Target, a Clostridia N-acetyltransferase of the RimJ/RimL family: MKKIFESENISYVEVSAELIPDYLTMVNDIEHVDRFIGGAHELYTEAQEAEWVQEQLREKKPVFSMIEKKSGRFIGNVELMNITGSAGELGIAITAAMQEKGYGTEAVKAITAYGMNTLGLNRVCLRTNLDNYRAIHVYEKCGFREFKRTAEHVCMEIFR

Starting design, a 64-residue minibinder: DRWDIEDDIIRLFRRLMARLEGEDAKRIRRAFRRFQRRIRQGDANIDDLAAFRDYLRRQLEALR

The target site includes a loop spanning Phe36 to Tyr44, a helix bearing Gln48, Glu49, Glu51, Trp52 and Glu55, strand residues such as Glu89 and Arg127, and a loop around Glu152. All structures and outcomes here are computed rather than measured.

Each variant adds binder substitutions to the template, the best design so far. The starting design has no reliably predicted pose.

## Variant 1

What happens with I10L in the binder's first helix and R29L in its second?

Prediction: The variant ranks about level with the template. Neither has a dependable pose, so there are no contacts to interpret, and the template stays.

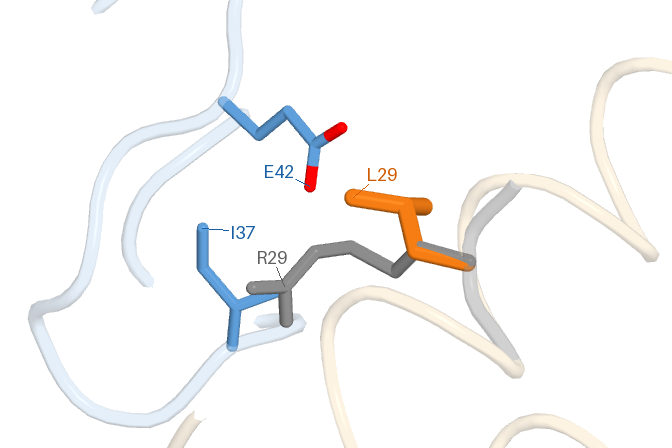
R29L near target Ile37 and Glu42, with the old binder laid onto the new pose, the old side chain gray, the new one orange and target residues blue. Dashes in these pictures mark polar contacts in a single prediction; some don't hold up in repeat predictions, and the text doesn't count them.

## Variant 2

How do E6D and R40K, one in each of those helices, fare?

Prediction: The pair ranks lower and is dropped. Both preserve charge while shortening the side chain, but the pose is too uncertain to explain the loss.

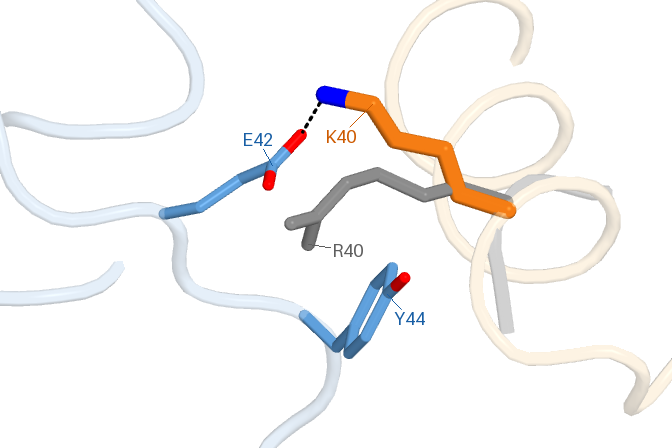
R40K near target Glu42 and Tyr44, with the old binder laid onto the new pose.

## Variant 3

What does D7L do in the first helix?

Prediction: This is a poorer predicted binder. A hydrophobic side chain replaces an acid, but with the docking still unsettled, no contact can be blamed. Binder Asp7 stays.

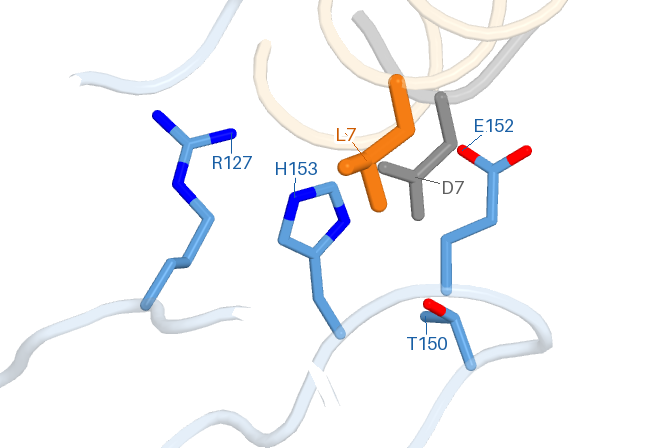
D7L with target Arg127, Thr150, Glu152 and His153.

## Variant 4

How does R40V compare?

Prediction: It is inferior by the score. Valine removes the charge and reach of binder Arg40, though the uncertain pose leaves the cause open. Arginine is retained.

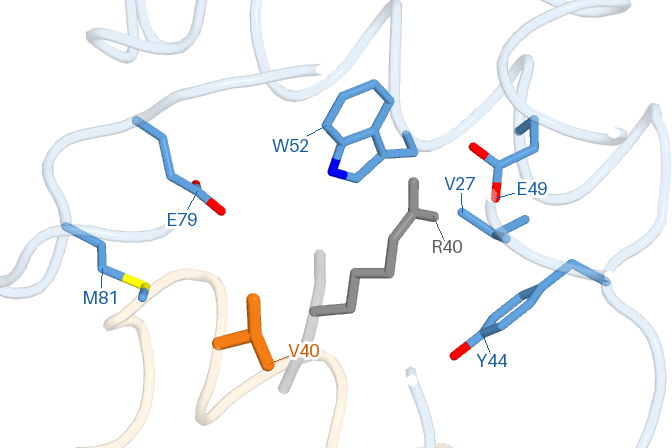
R40V with target Tyr44, Glu49 and Trp52.

## Variant 5

What follows from R33H in the second helix?

Prediction: The ranking hardly moves. Histidine yields no more trustworthy a pose than arginine, and the starting design remains the template.

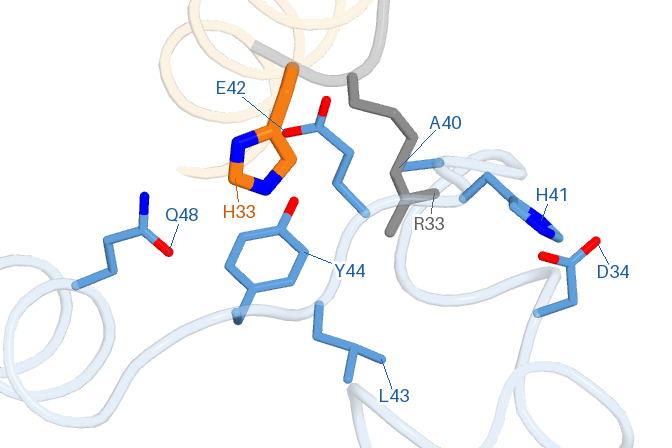
R33H with target His41, Glu42 and Tyr44.

## Variant 6

What about R11Q in the first helix with R37F in the second?

Prediction: The variant ranks higher and becomes the template. A credible pose now emerges, with binder Gln11 hydrogen-bonding to target Glu152 and binder Phe37 resting against target Gln48 and Glu51. The amide suits an acidic partner, and the ring can cover the nonpolar stems of polar side chains. Either substitution, or both, could be responsible.

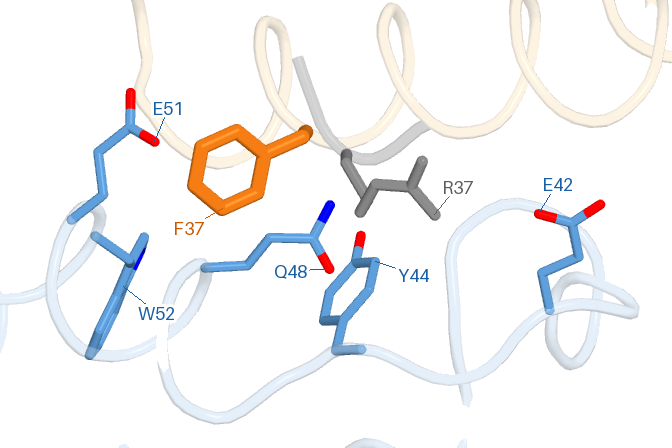
R37F with target Gln48, Glu51 and Trp52.

## Variant 7

What is the effect of I10W?

Prediction: It ranks worse and is discarded. Binder Ile10 lies against target Phe36 and Ile37, whereas tryptophan keeps only Ile37. The backbone of binder Trp3 gains a hydrogen bond to target Arg127, but Gln11 loses its bond to Glu152. The bulky ring may be shifting the first helix.

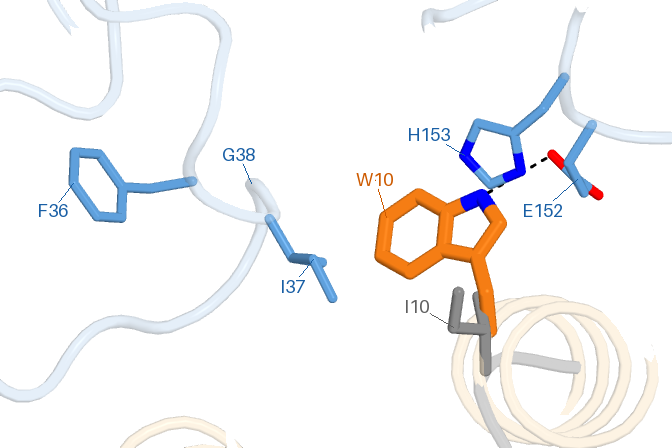
I10W with target Phe36, Ile37 and Glu152.

## Variant 8

How do the second-helix neighbours F32Y and R33S perform?

Prediction: Together they are superior by the score and are carried forward. Binder Phe32 lies against target Phe36 and Ile37; tyrosine instead meets Ala40 and hydrogen-bonds to the Gly38 backbone, as its hydroxyl allows. Ser33 still touches target Glu42 but gives up arginine's backbone hydrogen bonds and its contact with Tyr44.

Binder Arg29 now contacts Glu42 and Arg30 forms a salt bridge with it, while Glu6 and Arg40 lose packing against target Arg127 and Tyr44, respectively. The new fit along the loop may explain the gain, but neither substitution is isolated.

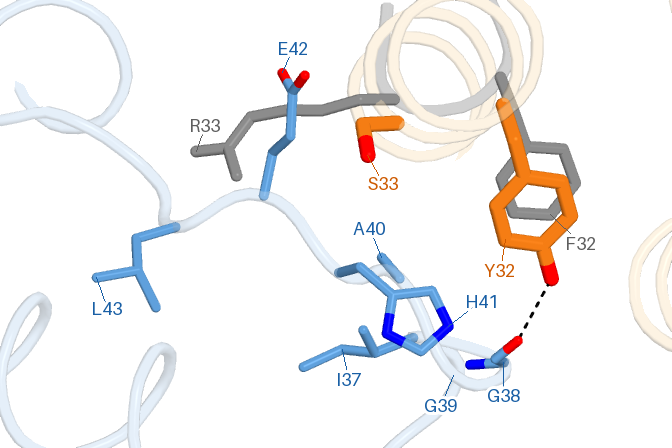
F32Y and R33S with target Gly38, Ala40 and Glu42.

## Variant 9

What results from W3R, near the binder's N-terminus, with Y32V?

Prediction: The variant ranks far lower, and both are dropped. Binder Trp3 nestles among target Glu89, Cys125, Leu126, Arg127 and Cys155, hydrogen-bonding to Glu89. Arginine keeps only the Arg127 contact and brings positive charge near Arg123 and Arg127. Val32 touches target Ile37 and Ala40 but loses the bond to Gly38, and binder Asp7 loses its bond to His153.

Despite some new packing elsewhere, removing both aromatic anchors probably costs too much, though their shares cannot be separated.

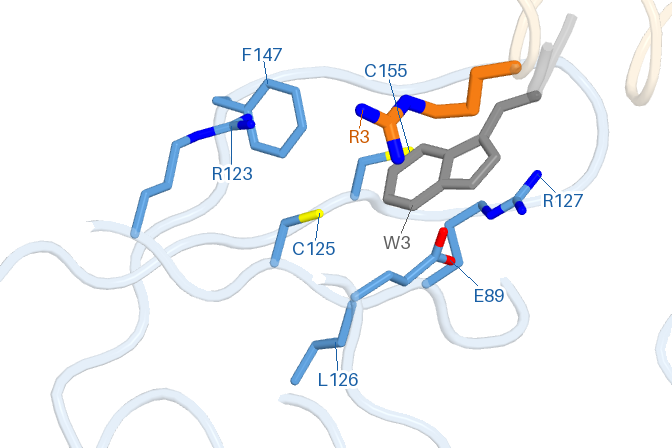
W3R with target Glu89, Arg123, Arg127 and Cys155.

## Variant 10

Where does R30S leave the design?

Prediction: It ranks much the same, and the template stands. Serine only grazes target Glu42, losing the salt bridge, and binder Arg29 parts from target His41. That bridge appears dispensable.

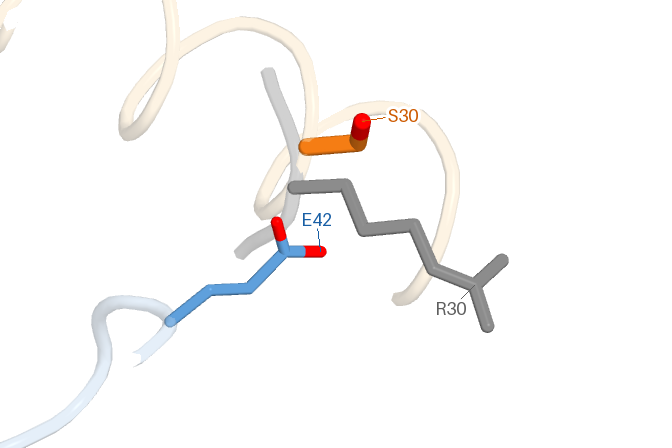
R30S with target Glu42.

## Variant 11

What does Q36V do in the second helix?

Prediction: This is a better predicted binder and the new template. Binder Gln36 only brushes target Ile37 and Tyr44, while valine settles against Ile37. Binder Ile10 also gains contact with Ile37, and Arg40 with Tyr44, although Arg29 and Arg30 lose some loop packing. A compact hydrophobic group seems to fit beside Ile37 better than an amide does.

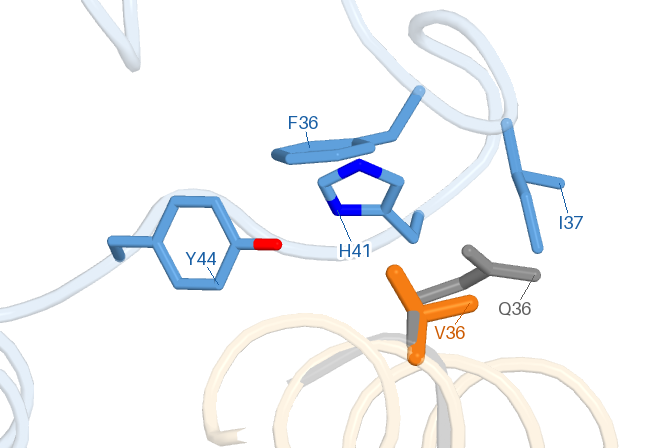
Q36V with target Phe36, Ile37 and Tyr44.

## Variant 12

And V36F at the same position?

Prediction: It ranks lower, so valine stays. The ring contacts the target's own Phe36 in place of Ile37. With glutamine also ranking below valine, this position seems to reward a snug fit against Ile37 more than hydrophobic bulk.

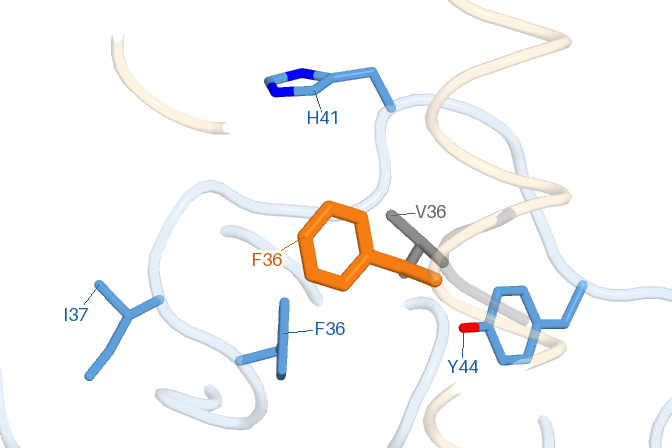
V36F with target Phe36 and Ile37.

## Variant 13

How do two lysines, Q11K and R40K, compare with the template?

Prediction: The pair ranks worse and is not kept. Binder Lys40 reproduces arginine's salt bridge to target Glu49 and its packing against Tyr44 and Trp52. Lys11, despite its complementary charge, scarcely reaches target Glu152 and loses glutamine's hydrogen bond; binder Ile10 also parts from Glu152. This points toward position 11, though neither substitution is tested alone.

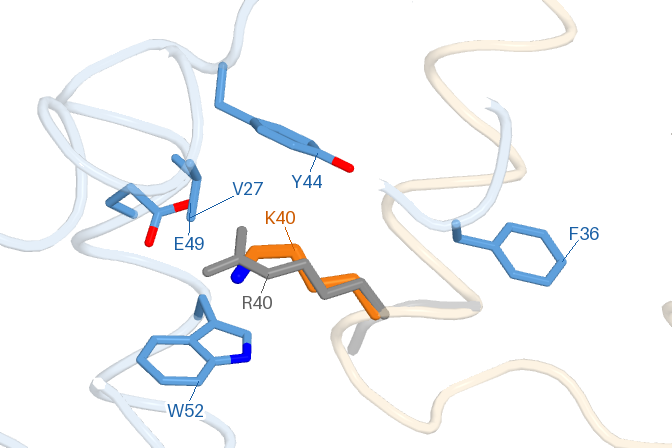
R40K with target Tyr44, Glu49 and Trp52.

## Variant 14

What comes of Q41L, late in the second helix?

Prediction: The variant ranks better and takes over as template. Binder Gln41 lies against target Trp52 and Glu55, with hydrogen bonds to Gln56 and, through its backbone, Lys61. Leucine gives up those bonds but spreads across Glu51, Trp52 and Glu55. Binder Phe37 loses contact with Trp52, and Asp43 no longer sits near the like-charged Glu55. Nonpolar coverage and reduced repulsion plausibly outweigh the lost bonds.

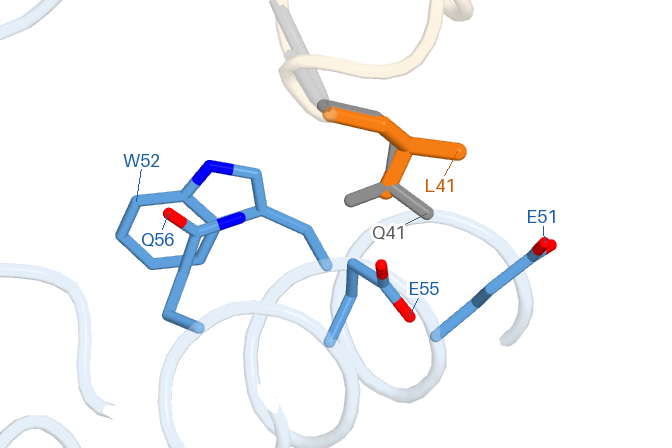
Q41L with target Glu51, Trp52, Glu55 and Gln56.

## Variant 15

What does D4E do near the N-terminus?

Prediction: The ranking is essentially unchanged, and aspartate stays. Binder Asp4 forms a salt bridge with target Lys148, while the longer glutamate finds no steady partner. Binder Arg29 also leaves Glu42. Neither contact seems essential.

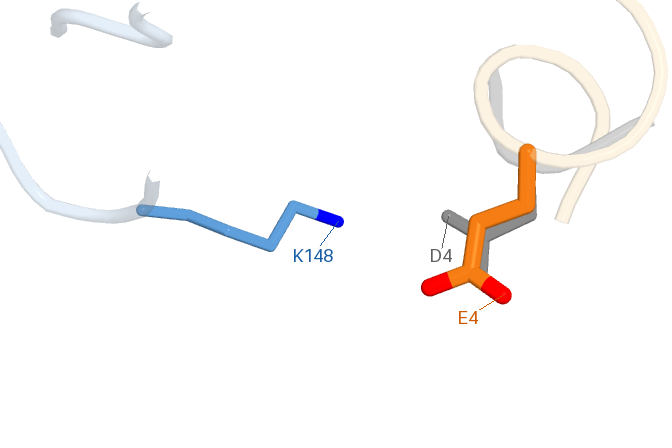
D4E with target Lys148.

## Variant 16

How do F13Y and A18R in the first helix fare?

Prediction: They roughly tie with the template and are not adopted. Binder position 13 trades packing against target Ala40 for a hydrogen bond to its backbone, perhaps an even exchange. Position 18 makes no lasting target contact as either residue.

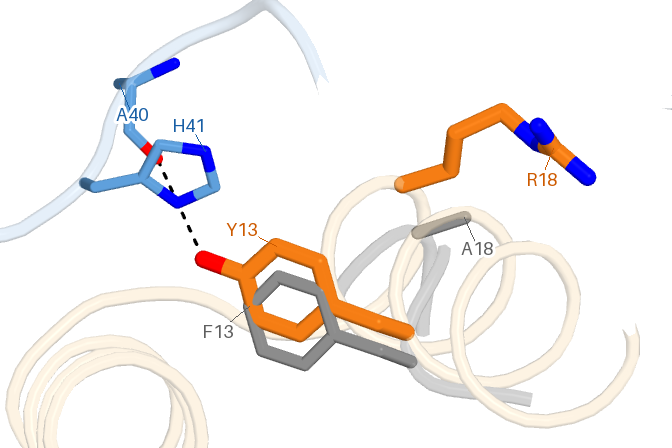
F13Y and A18R with target Ala40 and His41.

## Variant 17

What happens with L41E?

Prediction: It is inferior by the score, so leucine remains. Glutamate still touches target Glu51, Trp52 and Glu55, the backbone bond to Lys61 returns, and binder Phe37 regains Trp52. However, a negative charge now sits beside Glu51. Repulsion and poorer nonpolar coverage are likely causes, consistent with leucine also outranking glutamine.

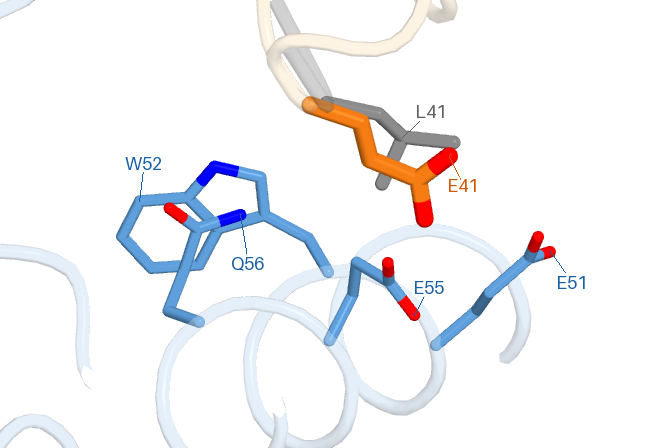
L41E with target Glu51, Trp52 and Glu55.

## Variant 18

What about E6V in the first helix with S33A in the second?

Prediction: This is a far poorer predicted binder, and the template is kept. Binder Val6 touches target Ile37 and Arg127 but cannot make glutamate's salt bridge to Arg127. Ala33 still meets target Glu42, yet loses serine's contact with His41 and its hydrogen bond, in this template, to the Glu42 backbone. Binder Arg29 also leaves Glu42. Either polar loss, or both, could explain the drop.

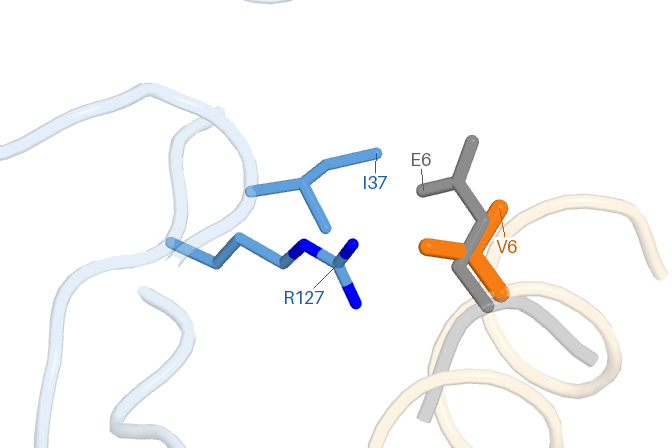
E6V with target Ile37 and Arg127.

## The resulting design

The best design overall is variant 14, carrying R11Q, F32Y, R33S, Q36V, R37F and Q41L. It ranks far higher than the start, with a confidently predicted interface.

Its sequence: DRWDIEDDIIQLFRRLMARLEGEDAKRIRRAYSRFVFRIRLGDANIDDLAAFRDYLRRQLEALR

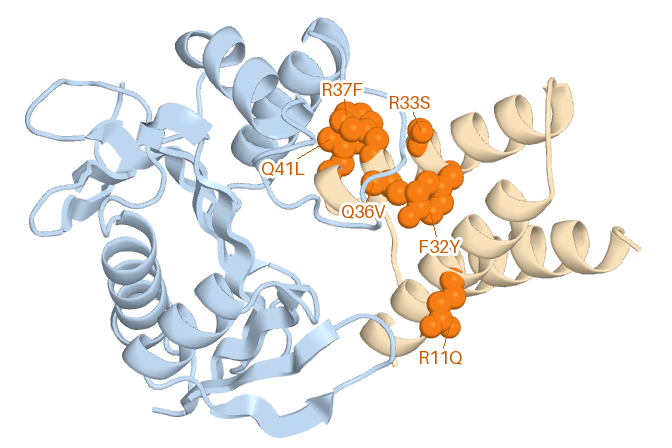
The final complex, with the target pale blue, the binder pale orange and side chains that differ from the start as orange spheres.

## What the predictions favor

On the binder's first helix, the predictions favor Trp3 against the target strands, an acidic Glu6 facing Arg127, Asp7 bonding to Thr150 and His153, and a neutral Gln11 bonding to Glu152. Around target Ile37, they favor moderately sized aliphatic side chains, binder Ile10 and Val36.

On the second helix, Tyr32 and Ser33 supply hydroxyls to the target loop's backbone, with Tyr32 bonding to Ile37 in the final model. Hydrophobic Phe37 and Leu41 cover the target helix, while a long, basic Arg40 pairs with Glu49. Support for positions 3, 6, 11, 32, 33 and 37 comes from paired substitutions, so their individual importance is less certain.

The predictions discourage large rings at binder positions 10 and 36, an acid at 41, and the paired substitutions that strip away the aromatic anchors at 3 and 32 or the polar contacts at 6 and 33. The salt bridges from Asp4 and Arg30 appear optional, so shape and well-placed hydrogen bonds look like better guides than simply adding charge pairs.